Tuning a nanobody against a Vibrio Hpt domain

The starting design was a 124-residue nanobody that lay across the helices of an Hpt domain-containing protein from Vibrio.

Target: MHSELVSEEVLQQMLKDMGPEILPMLIDNYLEESNTRLAAIYQAMDEGDYKTLEFESHTLGSTALALGNIPLGQLARKIEGLCLQNQAQATIELKQELLDIAQPSLTAIQQRLTQGFTSL

Starting nanobody: QVQLQESGGGLVQAGDSLRLSCAASGRTDGIRLMGWFRQAPGKEREFVAGIRWRGGSTHYADFVKGRFTISRDNVKNTVYLQMNSLKPEDTAVYYCAAPFLFFLPLSDDLEFYWGQGTQVTVSS

Here is the predicted structure of the unmutated complex.
């Protein structure tokens, strides 16, 4: 019905735009890249590598929002926003929140992928 | 920002082979997968094959059943569709497509990058 971690409305629009064969491939690629990207984000926060943090948070935010991982995408946008405002050291305050929602978000969309997509 | 150009279509006899090419140009560093679709007259566009840019894993529509092979050339930013054992029902315009994953807005404009299409005609 509703999932706070994955928006079915966004996925249905993406299904309409991409088709039932391409969307699973996009989600697979997103899952693989997001695990690597999250690791880079955590490391960048710990090391103060704010240029990497900005780039990786931007990309995570854009792809998560496009595929319906809305809470994850919004948090990544918030992290990116702090970097753009020259407040990147404050992103460490969001690290635990990101840790708490990241894997559940990816798990949720992976579970949705296994249910399959069909045209309505 | 990304341009896709198909080539290699033509008129062939049933049983022949063709190789389609799709060259990507412009801002191609964000491409993560590419695919082929086709549209026969009076029919909806249908998926043919897709390939992930990293790792090269492939997916095929059921009707392909080993007759077509998708591949890529990393140096040329080009994807190929090798079509063997062609049948008259393979007659269609073949389109190359690349979804733009990085740069999809949150708004209502979610799109593939599409090529202009290349005609494949298979006579009996």

Residues are numbered sequentially along each chain, not by an antibody scheme. The nanobody's Leu33, Phe37, Pro99 and Phe112 covered a hydrophobic patch formed by the target's Met18, Ile22, Met25 and Leu26. Beside it, the nanobody's Arg32 paired with target Glu33, and its Arg52 and Arg54 with target Glu32. All structures and binding outcomes here were computed, not measured. Each mutant was built on and compared with the template, the best design so far.

The first mutant changed Pro99 to Ser and Leu104 to Phe in CDR3. Pro99 had rested on target Leu26, while Leu104 had no steady contact. It was predicted to bind worse, and no reliable pose emerged. Polar serine may have suited the greasy patch poorly, though either mutation could be responsible.

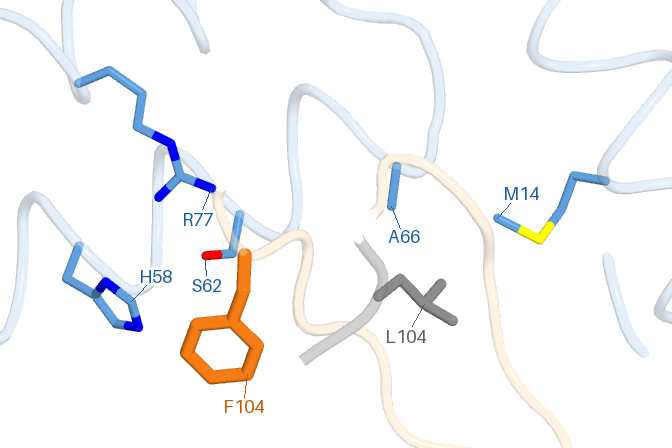
Leu104 to Phe, overlaid on the template's pose near target Met14, His58, Ser62, Ala66 and Arg77, with the old side chain gray, the new one orange and target residues blue. In every panel, a dashed line is a polar contact in that particular model; the description keeps to bonds found in a majority of the models.

Next came Leu33 to Pro in CDR1, where leucine touched target Met25 and Leu26, with the free Leu104 changed to Thr. Predicted affinity was lower, and the placement was uncertain. Proline may have distorted the loop while covering less of the patch.

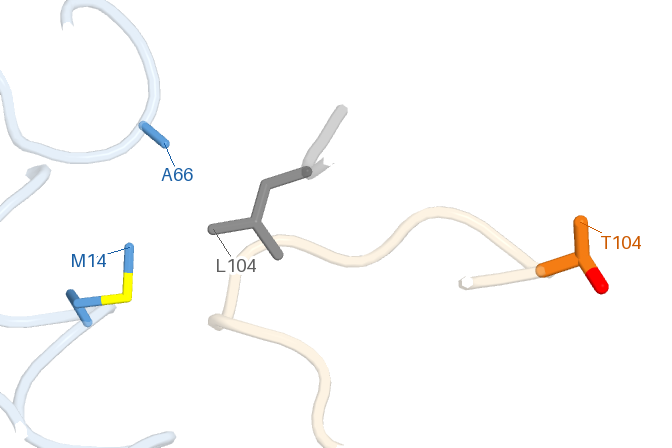
Leu104 to Thr, overlaid on the template's pose near target Met14 and Ala66.

Another mutant combined Arg52 to Leu in CDR2 with Leu106 to Ile and Leu110 to Phe in CDR3. Arg52 had touched target Asn29 and Glu32, Leu110 had touched target Met14, and Leu106 had no lasting partner. Predicted binding was about the same, so the template stayed. Leu52 lay against target Met25 and Asn29, and Phe110 added target Met18 and Ala66, perhaps offsetting the lost salt bridge.

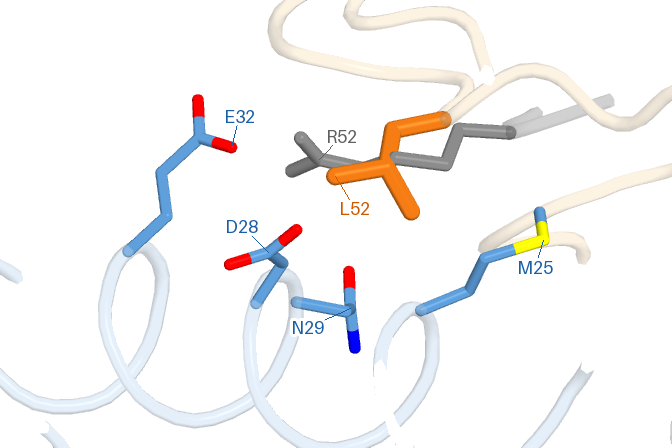
Arg52 to Leu beside target Met25, Asp28, Asn29 and Glu32.

Pro99, on target Leu26, was then changed to Val, and the unengaged Leu104 to Met. This mutant was predicted to bind better and became the template. The pose shifted: Val99 met target Met18, Met104 grazed target His58, and the nanobody's Phe103 and Leu110 reached target Phe55 and Leu26. Replacing rigid proline with a small hydrophobic residue may have let CDR3 resettle, although neither mutation was tested alone.

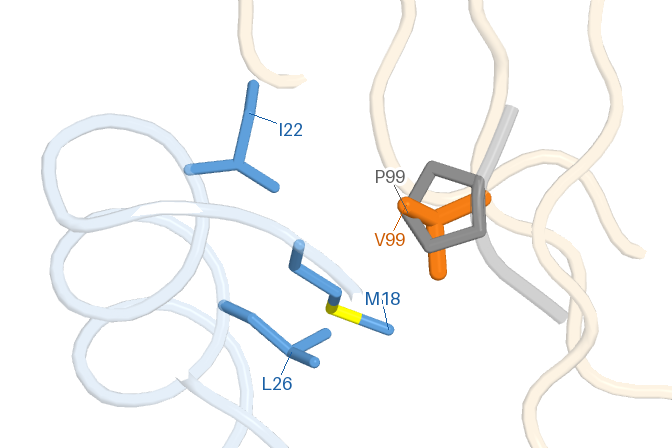
Pro99 to Val among target Met18, Ile22 and Leu26.

Ile51 to Trp in CDR2 was paired with Phe112 to Val in CDR3. Ile51 had brushed target Met25, and Phe112 had brushed target Asp17 and Met18. Predicted affinity fell, and both were dropped. Trp51 still only skimmed Met25, while Val112 packed against Met18, so the contacts did not explain the loss.

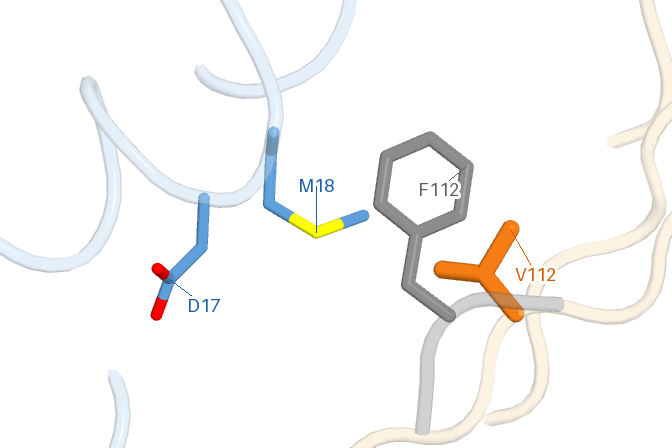
Phe112 to Val beside target Asp17 and Met18.

The following mutant carried Leu33 to Glu, Arg54 to Lys and Phe103 to Leu. Leu33 had covered target Met25 and Leu26, Arg54 had grazed target Glu33, and Phe103 had leaned on target Phe55. It was predicted to bind far worse, with no dependable pose. The likeliest culprit was the negative charge placed on a hydrophobic patch near the target's glutamates.

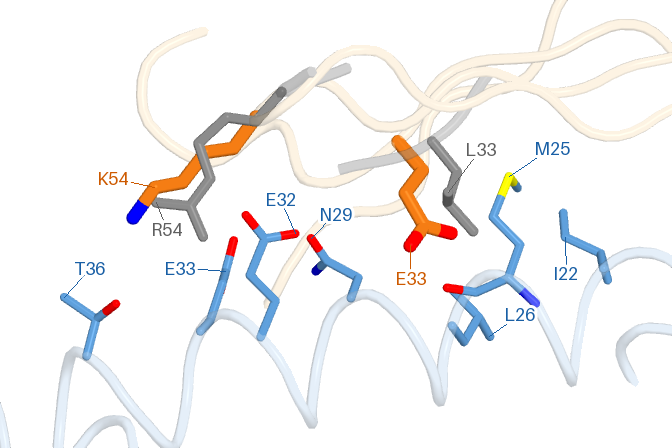
Leu33 to Glu and Arg54 to Lys near target Ile22, Met25, Leu26, Asn29, Glu32 and Glu33.

Gly50 to Ser altered a single CDR2 residue that lay just within reach of target Met25. Predicted affinity was much lower, and the complex could not be modelled convincingly. There may be no room for even a small side chain here.

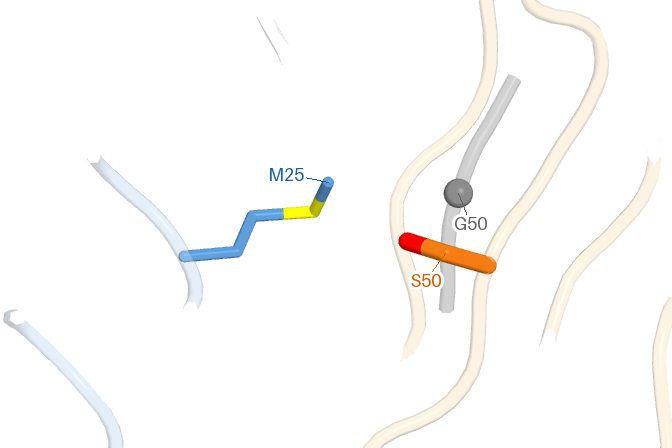
Gly50 to Ser next to target Met25.

Leu33 to Val shortened the side chain resting on target Met25 and Leu26. The mutant was predicted to bind better and took over as template. Val33 touched target Ile22 and Met25, and the nanobody's Val99 now reached target Leu26. The compact, branched side chain apparently let the two valines share the patch more snugly.

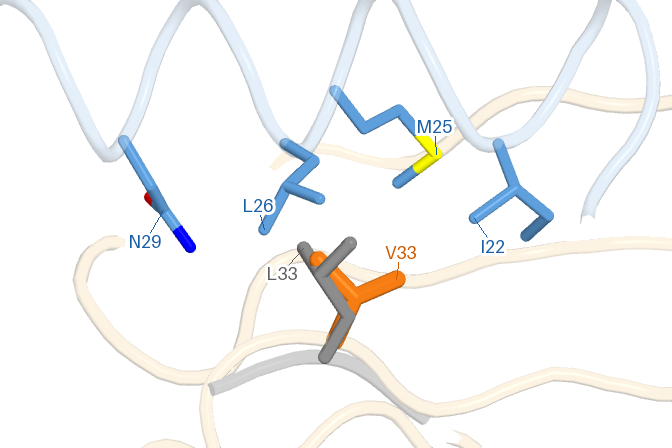
Leu33 to Val facing target Ile22, Met25, Leu26 and Asn29.

In CDR3, Asp109 to Ala came with Phe112 to Met. Asp109 had been in slight contact with target His58 and Ser62, and Phe112 with target Asp17, Met18 and Ile22. Predicted affinity rose, and both were kept. Ala109 settled on Ser62 and Met112 on Met18, although a few contacts elsewhere disappeared. Flexible methionine may have fitted better than the ring, and shedding a poorly paired charge may also have helped.

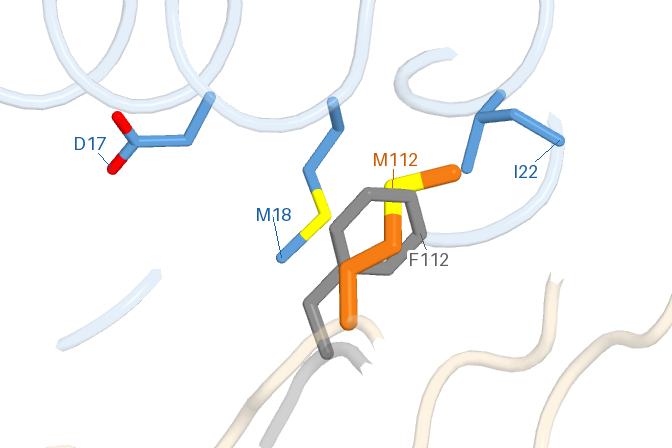
Phe112 to Met near target Asp17, Met18 and Ile22.

Phe102 to Thr and Phe103 to Gly removed two CDR3 rings. Phe102 had no stable contact by then, whereas Phe103 lay on target Phe55, His58 and Thr59. Predicted binding was essentially unchanged, and the template stood. Thr102 stayed unengaged and Gly103 only skimmed His58, suggesting that these rings contributed little.

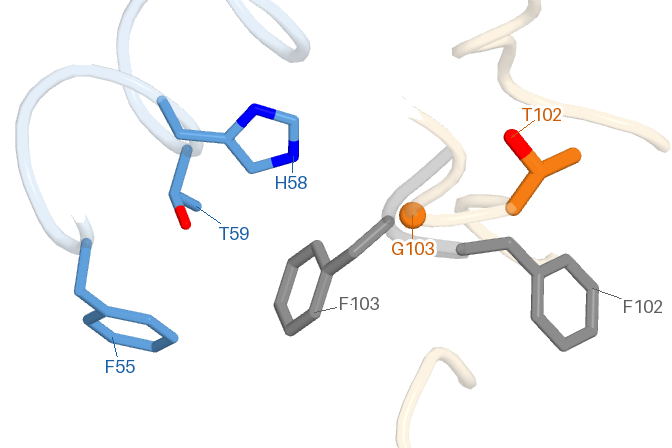
Phe102 to Thr and Phe103 to Gly near target Phe55, His58 and Thr59.

Ala109 to Ser and Met112 to Gln put polar groups where the template touched target Ser62 and Met18, respectively. This pair was predicted to bind worse. Ser109 lost its contact, and Gln112 stayed on Met18, where an amide was probably a poorer partner than methionine.

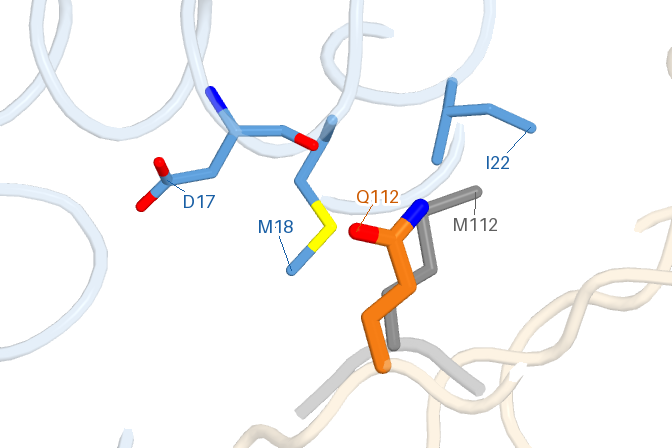
Met112 to Gln beside target Asp17, Met18 and Ile22.

Arg52 to Pro was tried with Arg54 to Leu. Arg52 had lain along target Met25, Asp28 and Asn29, hydrogen bonding to Asn29 and pairing with Glu32, while Arg54 grazed target Glu33. Predicted affinity held roughly level, and neither was adopted. Pro52 kept only Met25, but Leu54 packed against Asn29, Glu32 and Glu33 and made a backbone hydrogen bond to Asn29, which may have compensated.

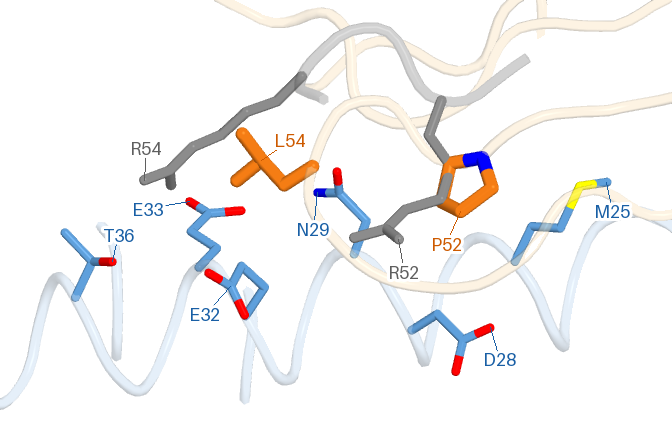
Arg52 to Pro and Arg54 to Leu along target Met25, Asp28, Asn29, Glu32 and Glu33.

In CDR1, Arg32 to Gly accompanied Val33 to Ile. Arg32 had a salt bridge to target Glu33 and a backbone hydrogen bond to target Asn29, and Val33 sat on target Met25 and Leu26. The mutant was predicted to bind much worse. Ile33 added target Ile22, but Gly32 only brushed Asn29. Losing the salt bridge, and perhaps loosening the loop, seemed the likelier cause.

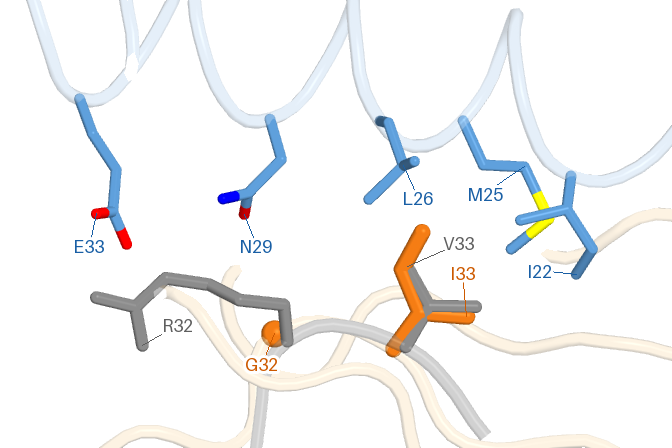
Arg32 to Gly and Val33 to Ile near target Ile22, Met25, Leu26, Asn29 and Glu33.

Val33 to His and Val99 to Tyr replaced the valines that together covered target Met18, Met25 and Leu26. Predicted affinity dropped sharply, and no trustworthy pose remained. Two bulky, partly polar rings probably crowded the patch.

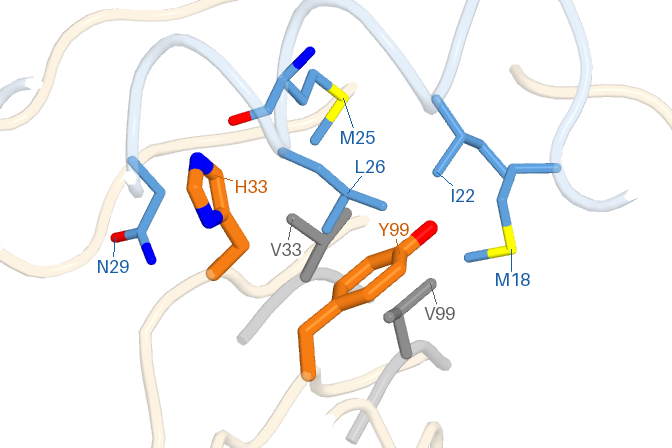
Val33 to His and Val99 to Tyr near target Met18, Ile22, Met25, Leu26 and Asn29.

Val33 to Ile returned, alongside Met34 to Ala and Met104 back to Leu. Val33 had touched target Met25 and Leu26, Met34 had no regular contact, and Met104 had grazed target His58. This mutant was predicted to bind better and became the template. Ile33 spanned target Ile22, Met25 and Leu26, Leu104 made a backbone hydrogen bond to His58, and Ala34 stayed clear. Fuller coverage of the patch may have helped, but the credit could not be divided. Isoleucine's tolerance here further implicated Gly32 in the earlier loss.

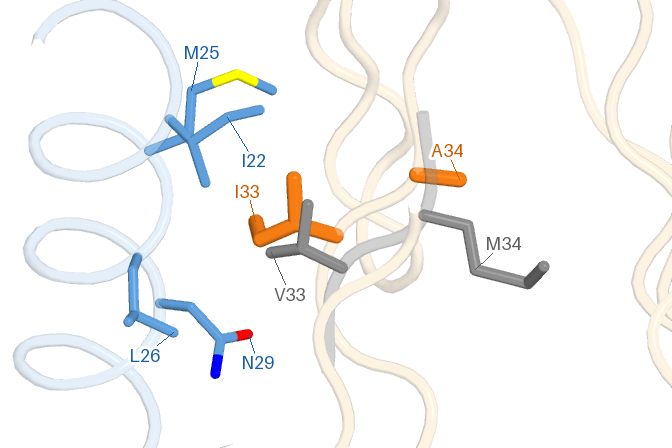
Val33 to Ile and Met34 to Ala near target Ile22, Met25, Leu26 and Asn29.

That mutant was the best overall, predicted to bind far better than the start and modelled with a confident interface. It carried Ile33, Ala34, Val99, Ala109 and Met112.

Final nanobody: QVQLQESGGGLVQAGDSLRLSCAASGRTDGIRIAGWFRQAPGKEREFVAGIRWRGGSTHYADFVKGRFTISRDNVKNTVYLQMNSLKPEDTAVYYCAAVFLFFLPLSDALEMYWGQGTQVTVSS

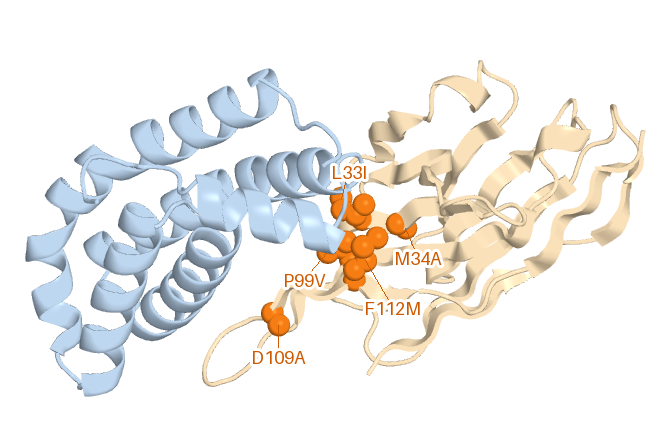
The final complex, with the target pale blue, the nanobody pale orange and side chains that differ from the start as orange spheres.

Against this target, the predictions favored covering its Met18, Ile22, Met25 and Leu26 with modest hydrophobic side chains: Val or Ile at nanobody position 33, Val at 99 and Met at 112, supported by Phe37 and Leu110. They favored keeping Gly50 beside target Met25 and Arg32 opposite target Glu33, whereas the nanobody's arginines at 52 and 54 and rings at 102 and 103 appeared replaceable. Mutants that put charge, polar groups or bulky rings at 33 or 99 were predicted to bind worse, so those are the changes to avoid, along with a side chain at 50.